# Mutational analysis of a minibinder against a DUF4286 protein

The target was a DUF4286 domain-containing protein from Bacteroidota.

Target sequence: MILYNVTVNIDMMVEEEWINWMKATHIPNVMATGLFTDNKFYKLLHESEDGGVNYSVQYFAEDIQKIHDYQENHAPALQEEVREKFEGRFVTFRSVLELVP

Starting binder sequence: GLRPVIIDLTNEKTGAWVDIEAWIDAEVDSFDIEDPDLSPKQRSAYSIAKSYKNNGFKMEIEIE

A model of the two together, with the target as the first chain:
Amino acid sequence: MILYNVTVNIDMMVEEEWINWMKATHIPNVMATGLFTDNKFYKLLHESEDGGVNYSVQYFAEDIQKIHDYQENHAPALQEEVREKFEGRFVTFRSVLELVP
Amino acid sequence: GLRPVIIDLTNEKTGAWVDIEAWIDAEVDSFDIEDPDLSPKQRSAYSIAKSYKNNGFKMEIEIE
């Protein structure tokens, strides 16, 4: 099992708007690709002093080929969706993890 | 204005990879993660990138 983790540092001034939009629009659009079996959305409890708040947006996939498909065929449009609405208000850190049995 | 910058980090020995999406001043065509005038958010993000590079990851930078 593969975890595609997206850590987002979101500007605190737009945090509530971003959470609502993530739940109502962006996460559903990512899940609609059919490449991920589940999603989890967590707030990191560690406070940041950079004017931002950290979240983990987790997408679970059956194998790494699903991640490659996502990145080749879907990610550009979905990442642009975020930029169009929140330009300059976020930093993302994306990583791919494999479950250790 | 601001433009996106993508920092790709890969470890050729393990196959591990991450990327970081951040922002740069729209009027510059180059990128310097050591710029002393970086905002706190930029500095935080680029500190993560520097840590990966210092631990054997190969860094590539793409300015959108």

All structures and binding outcomes described here were computed rather than measured.

## 1. D19P + Y52F

The binder mutant D19P + Y52F was predicted to be damaging. In the starting design, its parent, binder Asp19 formed a backbone hydrogen bond and a salt bridge with target Arg94, while binder Tyr52 lay against target Phe93. The mutant could not be placed reliably. Proline lacks both an amide hydrogen and a charge, making it the likelier cause, although it was not tested alone.

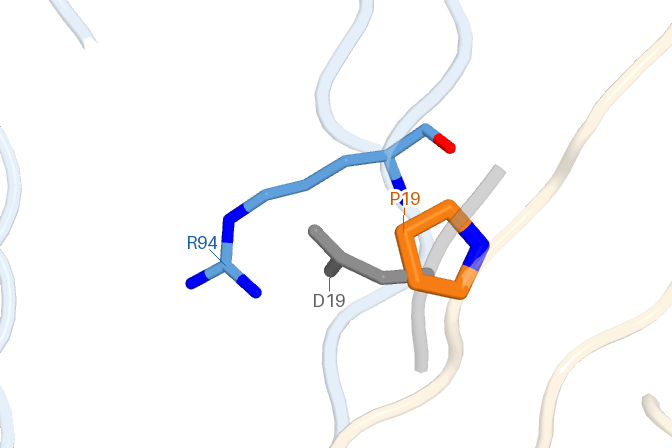
D19P beside target Arg94, with the old side chain gray, the new one orange and the target blue. These views use one predicted model apiece and draw its polar contacts as dashes; the text counts only contacts that most of the models share.

## 2. L2H + E21K

L2H + E21K was predicted to destabilize the complex severely. Binder Leu2 had only grazed the target, whereas binder Glu21 had formed salt bridges with target Arg83 and Arg94. No dependable binding mode emerged, plausibly because these arginines would repel a lysine.

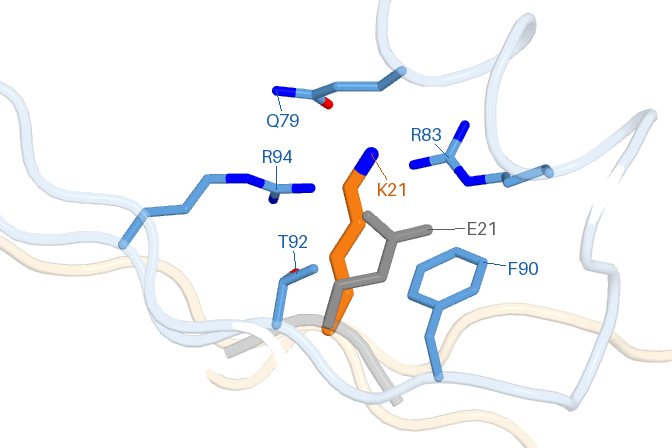
E21K overlaid on the parent's pose, with target Gln79, Arg83, Phe90, Thr92 and Arg94.

## 3. F57Y

F57Y was predicted to be advantageous, and this mutant became the parent. Neither side chain at this binder loop position touched the target consistently. Binder Trp23 gained packing against target Val91 but lost its contacts with target Arg83 and Glu87 and its hydrogen bond to target Phe90. These shifts did not explain the improvement.

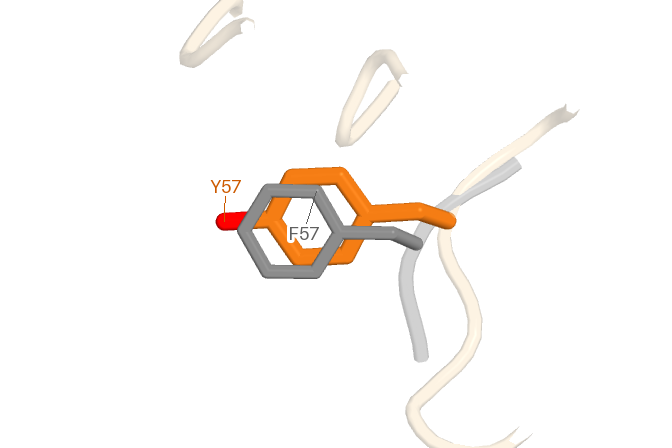
F57Y, with no target residue close enough to draw.

## 4. E12P + A22V + E64R

E12P + A22V + E64R was predicted to stabilize the complex, and all three mutations were carried forward. In the binder, Pro12 made no lasting target contact, Val22 brushed target Val91 as alanine had, and Arg64 approached the like-charged target Arg83. Binder Trp23 recovered the interactions lost with F57Y, while some packing disappeared, including that of binder Trp17 with target Ile67. The recovery may have helped, but no single mutation could be credited.

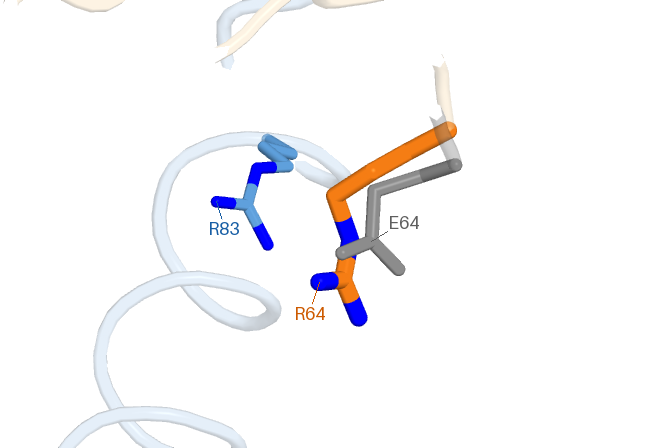
E64R beside target Arg83.

## 5. V18W + Y52M

Predictions marked V18W + Y52M as strongly damaging. Binder Val18, on the second strand, and Tyr52, on the helix, had both rested against target Phe93. Binder Trp18 retained only the contact with target Ser95, and binder Met52 made no persistent contact. Poorer burial of the target's hydrophobic ring probably contributed.

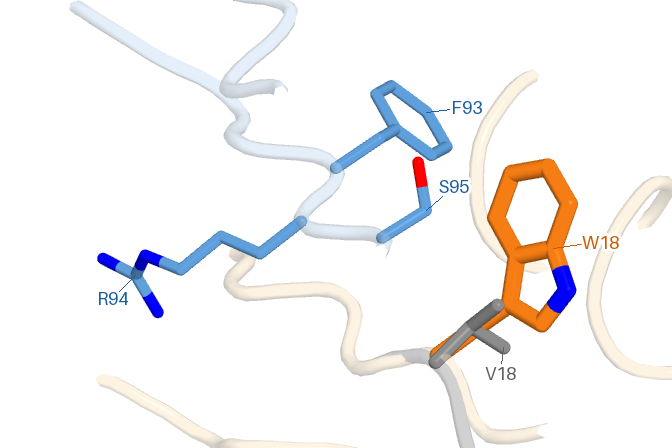
V18W with target Phe93, Arg94 and Ser95.

## 6. D19W

On its own, D19W was predicted to destabilize the complex greatly. Binder Trp19 preserved the backbone hydrogen bond and packing with target Arg94 but could not form the salt bridge. New packing by binder Glu21 and Val22 did not compensate. As with the proline mutant, this suggested that the negative charge mattered, although tryptophan's bulk may also have hurt.

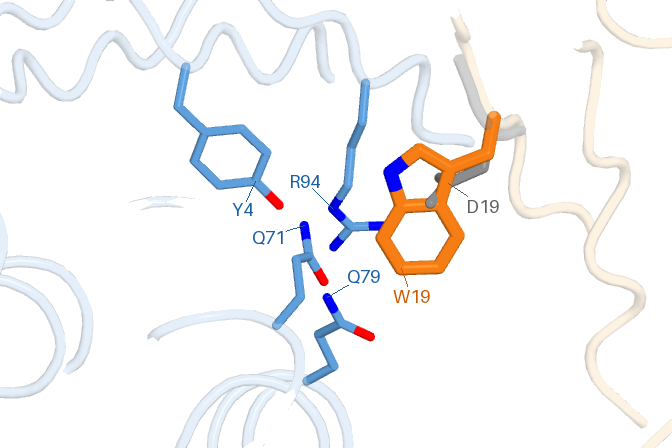
D19W with target Tyr4, Gln71, Gln79 and Arg94.

## 7. V18A + E21A + A45M

V18A + E21A + A45M was predicted to be highly damaging, and its position on the target was uncertain. The alanines removed binder side chains that had covered target Phe93 and paired with target Arg83 and Arg94. Methionine added bulk to the helix where binder Ala45 had just reached target Val91. Any of these changes could have contributed.

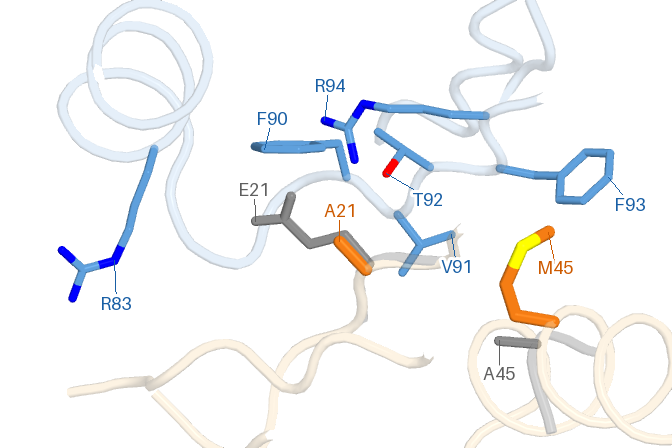
E21A and A45M with target Arg83 and Phe90 through Arg94.

## 8. P4E + I20S + W23M

Severe destabilization was predicted for P4E + I20S + W23M. In the parent, binder Pro4 touched target Arg83, and binder Ile20 lay against target Phe93. Binder Trp23 nestled among target Arg83, Glu87, Gly88 and Phe90. The mutant gave no trustworthy complex, perhaps because it had lost too much nonpolar surface.

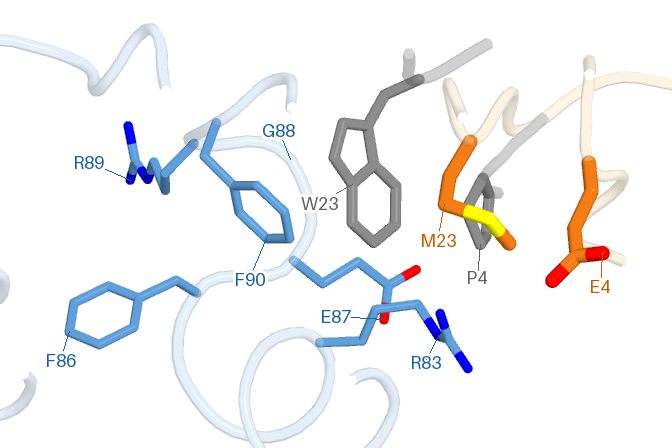
W23M and P4E with target Arg83 and Phe86 through Phe90.

## 9. V22L + W23Y + P40R

The mutant V22L + W23Y + P40R was predicted to be very damaging. It enlarged binder Val22 beside target Val91, changed the neighboring aromatic ring, and replaced binder Pro40, a helix residue that had contacted target Asp50. Without a reliable model of the complex, the cause remained unresolved.

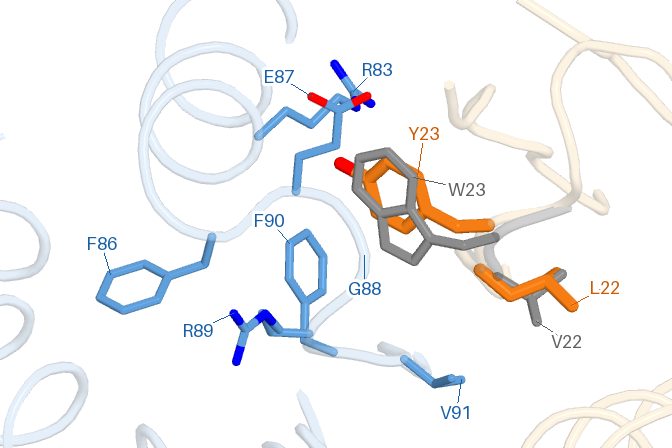
W23Y and V22L with target Arg83 and Phe86 through Val91.

## 10. W23F + D29E

W23F + D29E was predicted to be tolerated, with no clear gain, so the parent was retained. Binder Phe23 still lay against target Glu87, Gly88 and Phe90, but lost the contact with target Arg83 and the hydrogen bond to the target Phe90 backbone. Binder loop position 29 made no stable contact in either form. The hydrogen bond thus appeared dispensable, although a new salt bridge between binder Lys41 and target Asp11 may have offset its loss.

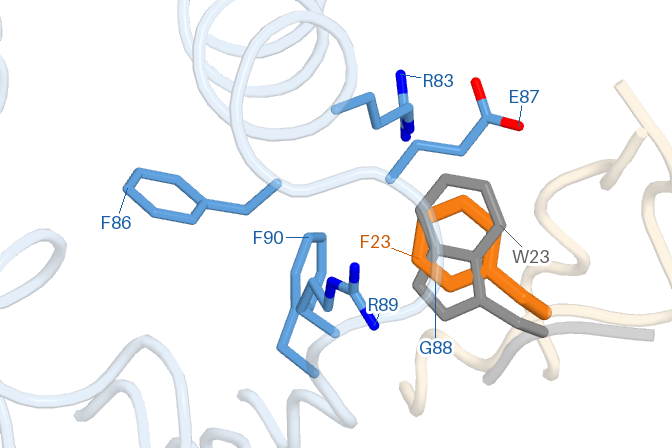
W23F with target Arg83 and Phe86 through Phe90.

## 11. I24V + F31I

I24V + F31I left predicted binding essentially unchanged and was not adopted. Neither binder position, one in the second strand and one in a loop, engaged the target steadily before or after mutation. Both stayed hydrophobic, which may explain the tolerance.

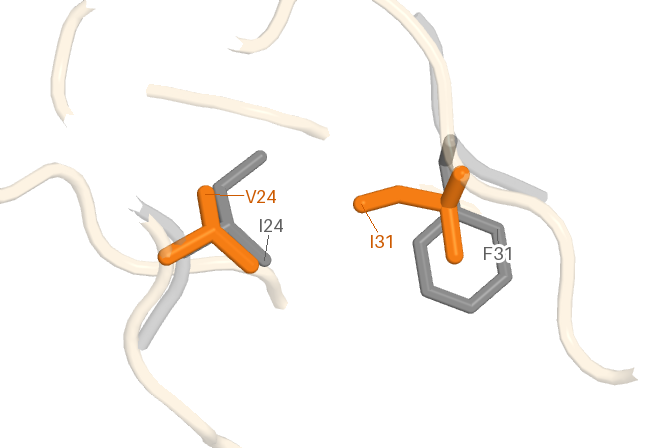
I24V and F31I, with no target residue near enough to show.

## 12. W23Y + K41V + R64Y

W23Y + K41V + R64Y was predicted to destabilize the complex sharply, and no credible bound arrangement was found. Binder Lys41 had hydrogen-bonded to target Asn9 and contacted target Asp50 and Val91, a role poorly suited to a short, nonpolar valine. Removing binder Arg64 from beside target Arg83 did not rescue the mutant. Both mutants containing W23Y fared badly, but neither isolated it.

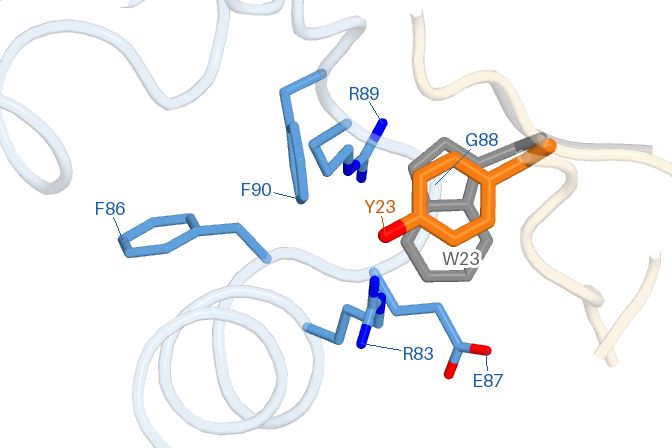
W23Y with target Arg83 and Phe86 through Phe90.

## 13. L2M + I6S + K41L

The combination L2M + I6S + K41L was predicted to be damaging. Binder Met2 gained packing and a backbone hydrogen bond at target Glu87, while binder position 6 remained in marginal contact with target Arg83. Binder Leu41 touched target Asn9 and Val91 but lost lysine's hydrogen bond and its contact with target Asp50. Binder Asp19 and Glu21 also lost some packing. The missing lysine, or a first strand weakened by serine, could have been responsible.

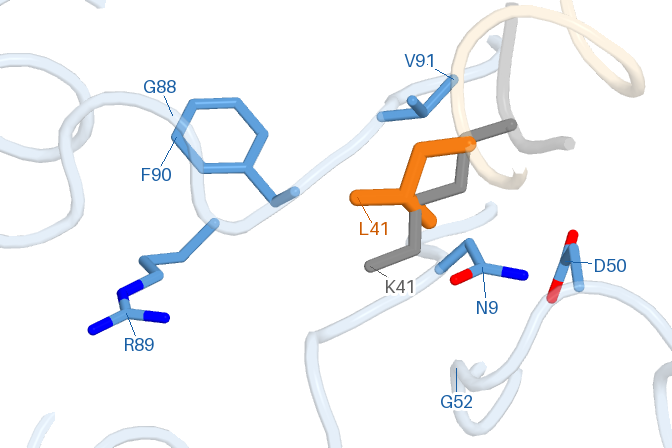
K41L with target residues including Asn9, Asp50 and Val91.

## 14. V22A + Y57F

The double reversion V22A + Y57F was predicted to be strongly damaging. Binder Ala22 made fuller contact with target Val91 than valine had, and binder position 57 still had no consistent partner on the target. The contacts therefore did not explain the loss, and an effect on the binder's own fold remained possible.

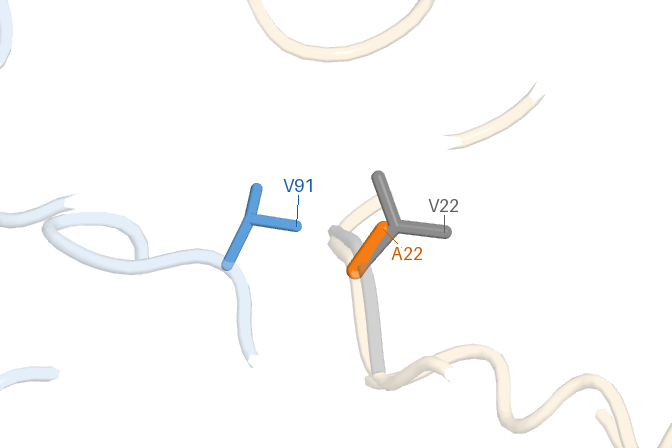
V22A beside target Val91.

## 15. L2M + K41R

L2M + K41R was predicted to be neutral, and the parent was kept. Binder Met2 again formed a backbone hydrogen bond with target Glu87. Binder Arg41 gave up target Asn9 and Val91, but stayed against target Asp50 and hydrogen-bonded to the target Arg89 backbone. Comparison with mutant 13 suggested that a long, positive side chain suited this site, although I6S confounded that comparison.

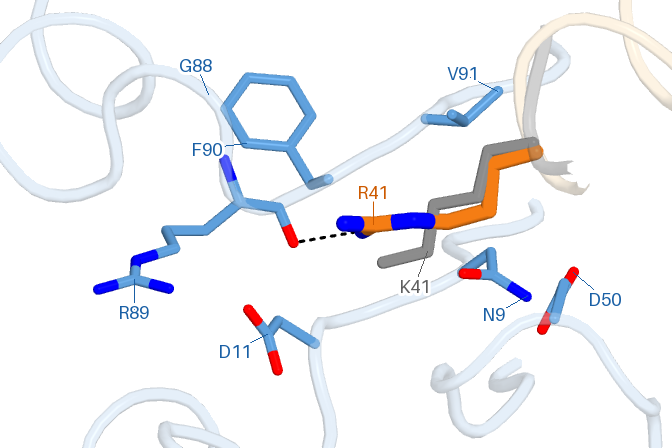
K41R with target residues including Asn9, Asp11, Asp50 and Arg89.

## 16. L38A + S47D

L38A + S47D was predicted to stabilize the complex and was adopted. Neither binder loop position 38 nor helix position 47 held a target contact before or after mutation. Binder Val22 settled against target Val91, but this modest change did not clearly account for the gain.

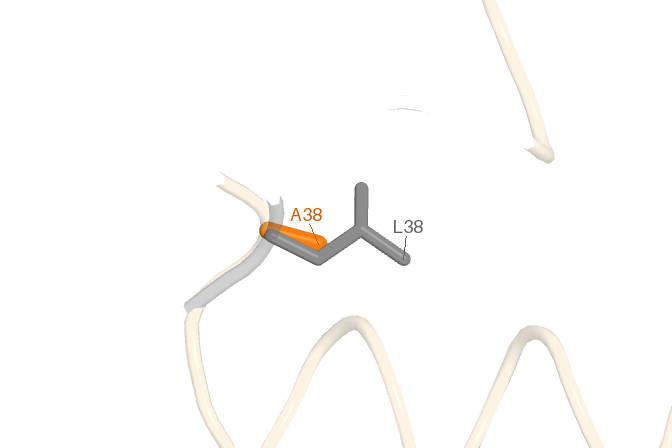
L38A, with no target residue within drawing range.

## Final design and target preferences

The best design was mutant 16, which carried E12P + A22V + L38A + S47D + F57Y + E64R. Together these were predicted to be highly advantageous over the start, and the interface was modelled with confidence. In this complex, binder Arg64 formed a salt bridge with target Glu80 while lying against target Arg83.

Final binder sequence: GLRPVIIDLTNPKTGAWVDIEVWIDAEVDSFDIEDPDASPKQRSAYDIAKSYKNNGYKMEIEIR

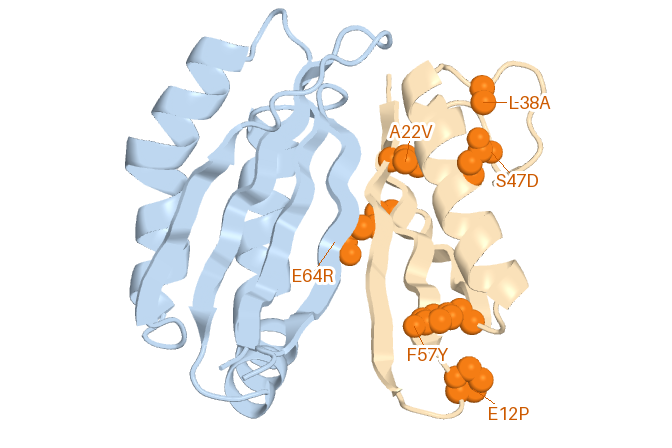
The final complex, with the target pale blue, the binder pale orange and the mutated side chains as orange spheres.

Overall, the predictions favored a binder strand paired with the backbone of target Thr92 and Arg94. On that strand, acidic binder Asp19 and Glu21 engaged target Arg94, and Glu21 also reached target Arg83. Binder Val18, Ile20, Ile48 and Tyr52 provided hydrophobic cover for target Phe93. Tryptophan or phenylalanine suited binder position 23, and lysine or arginine suited position 41. The gains came from outside this core, and keeping binder Val22 and Tyr57 together was favored for reasons the contacts did not reveal.

The clearest change to avoid was replacing binder Asp19 with a bulky, uncharged residue. On the weaker evidence of combined mutations, the predictions also disfavored removing or reversing the charge of binder Glu21, uncovering target Phe93, placing tyrosine or methionine at binder position 23, and making binder position 41 nonpolar.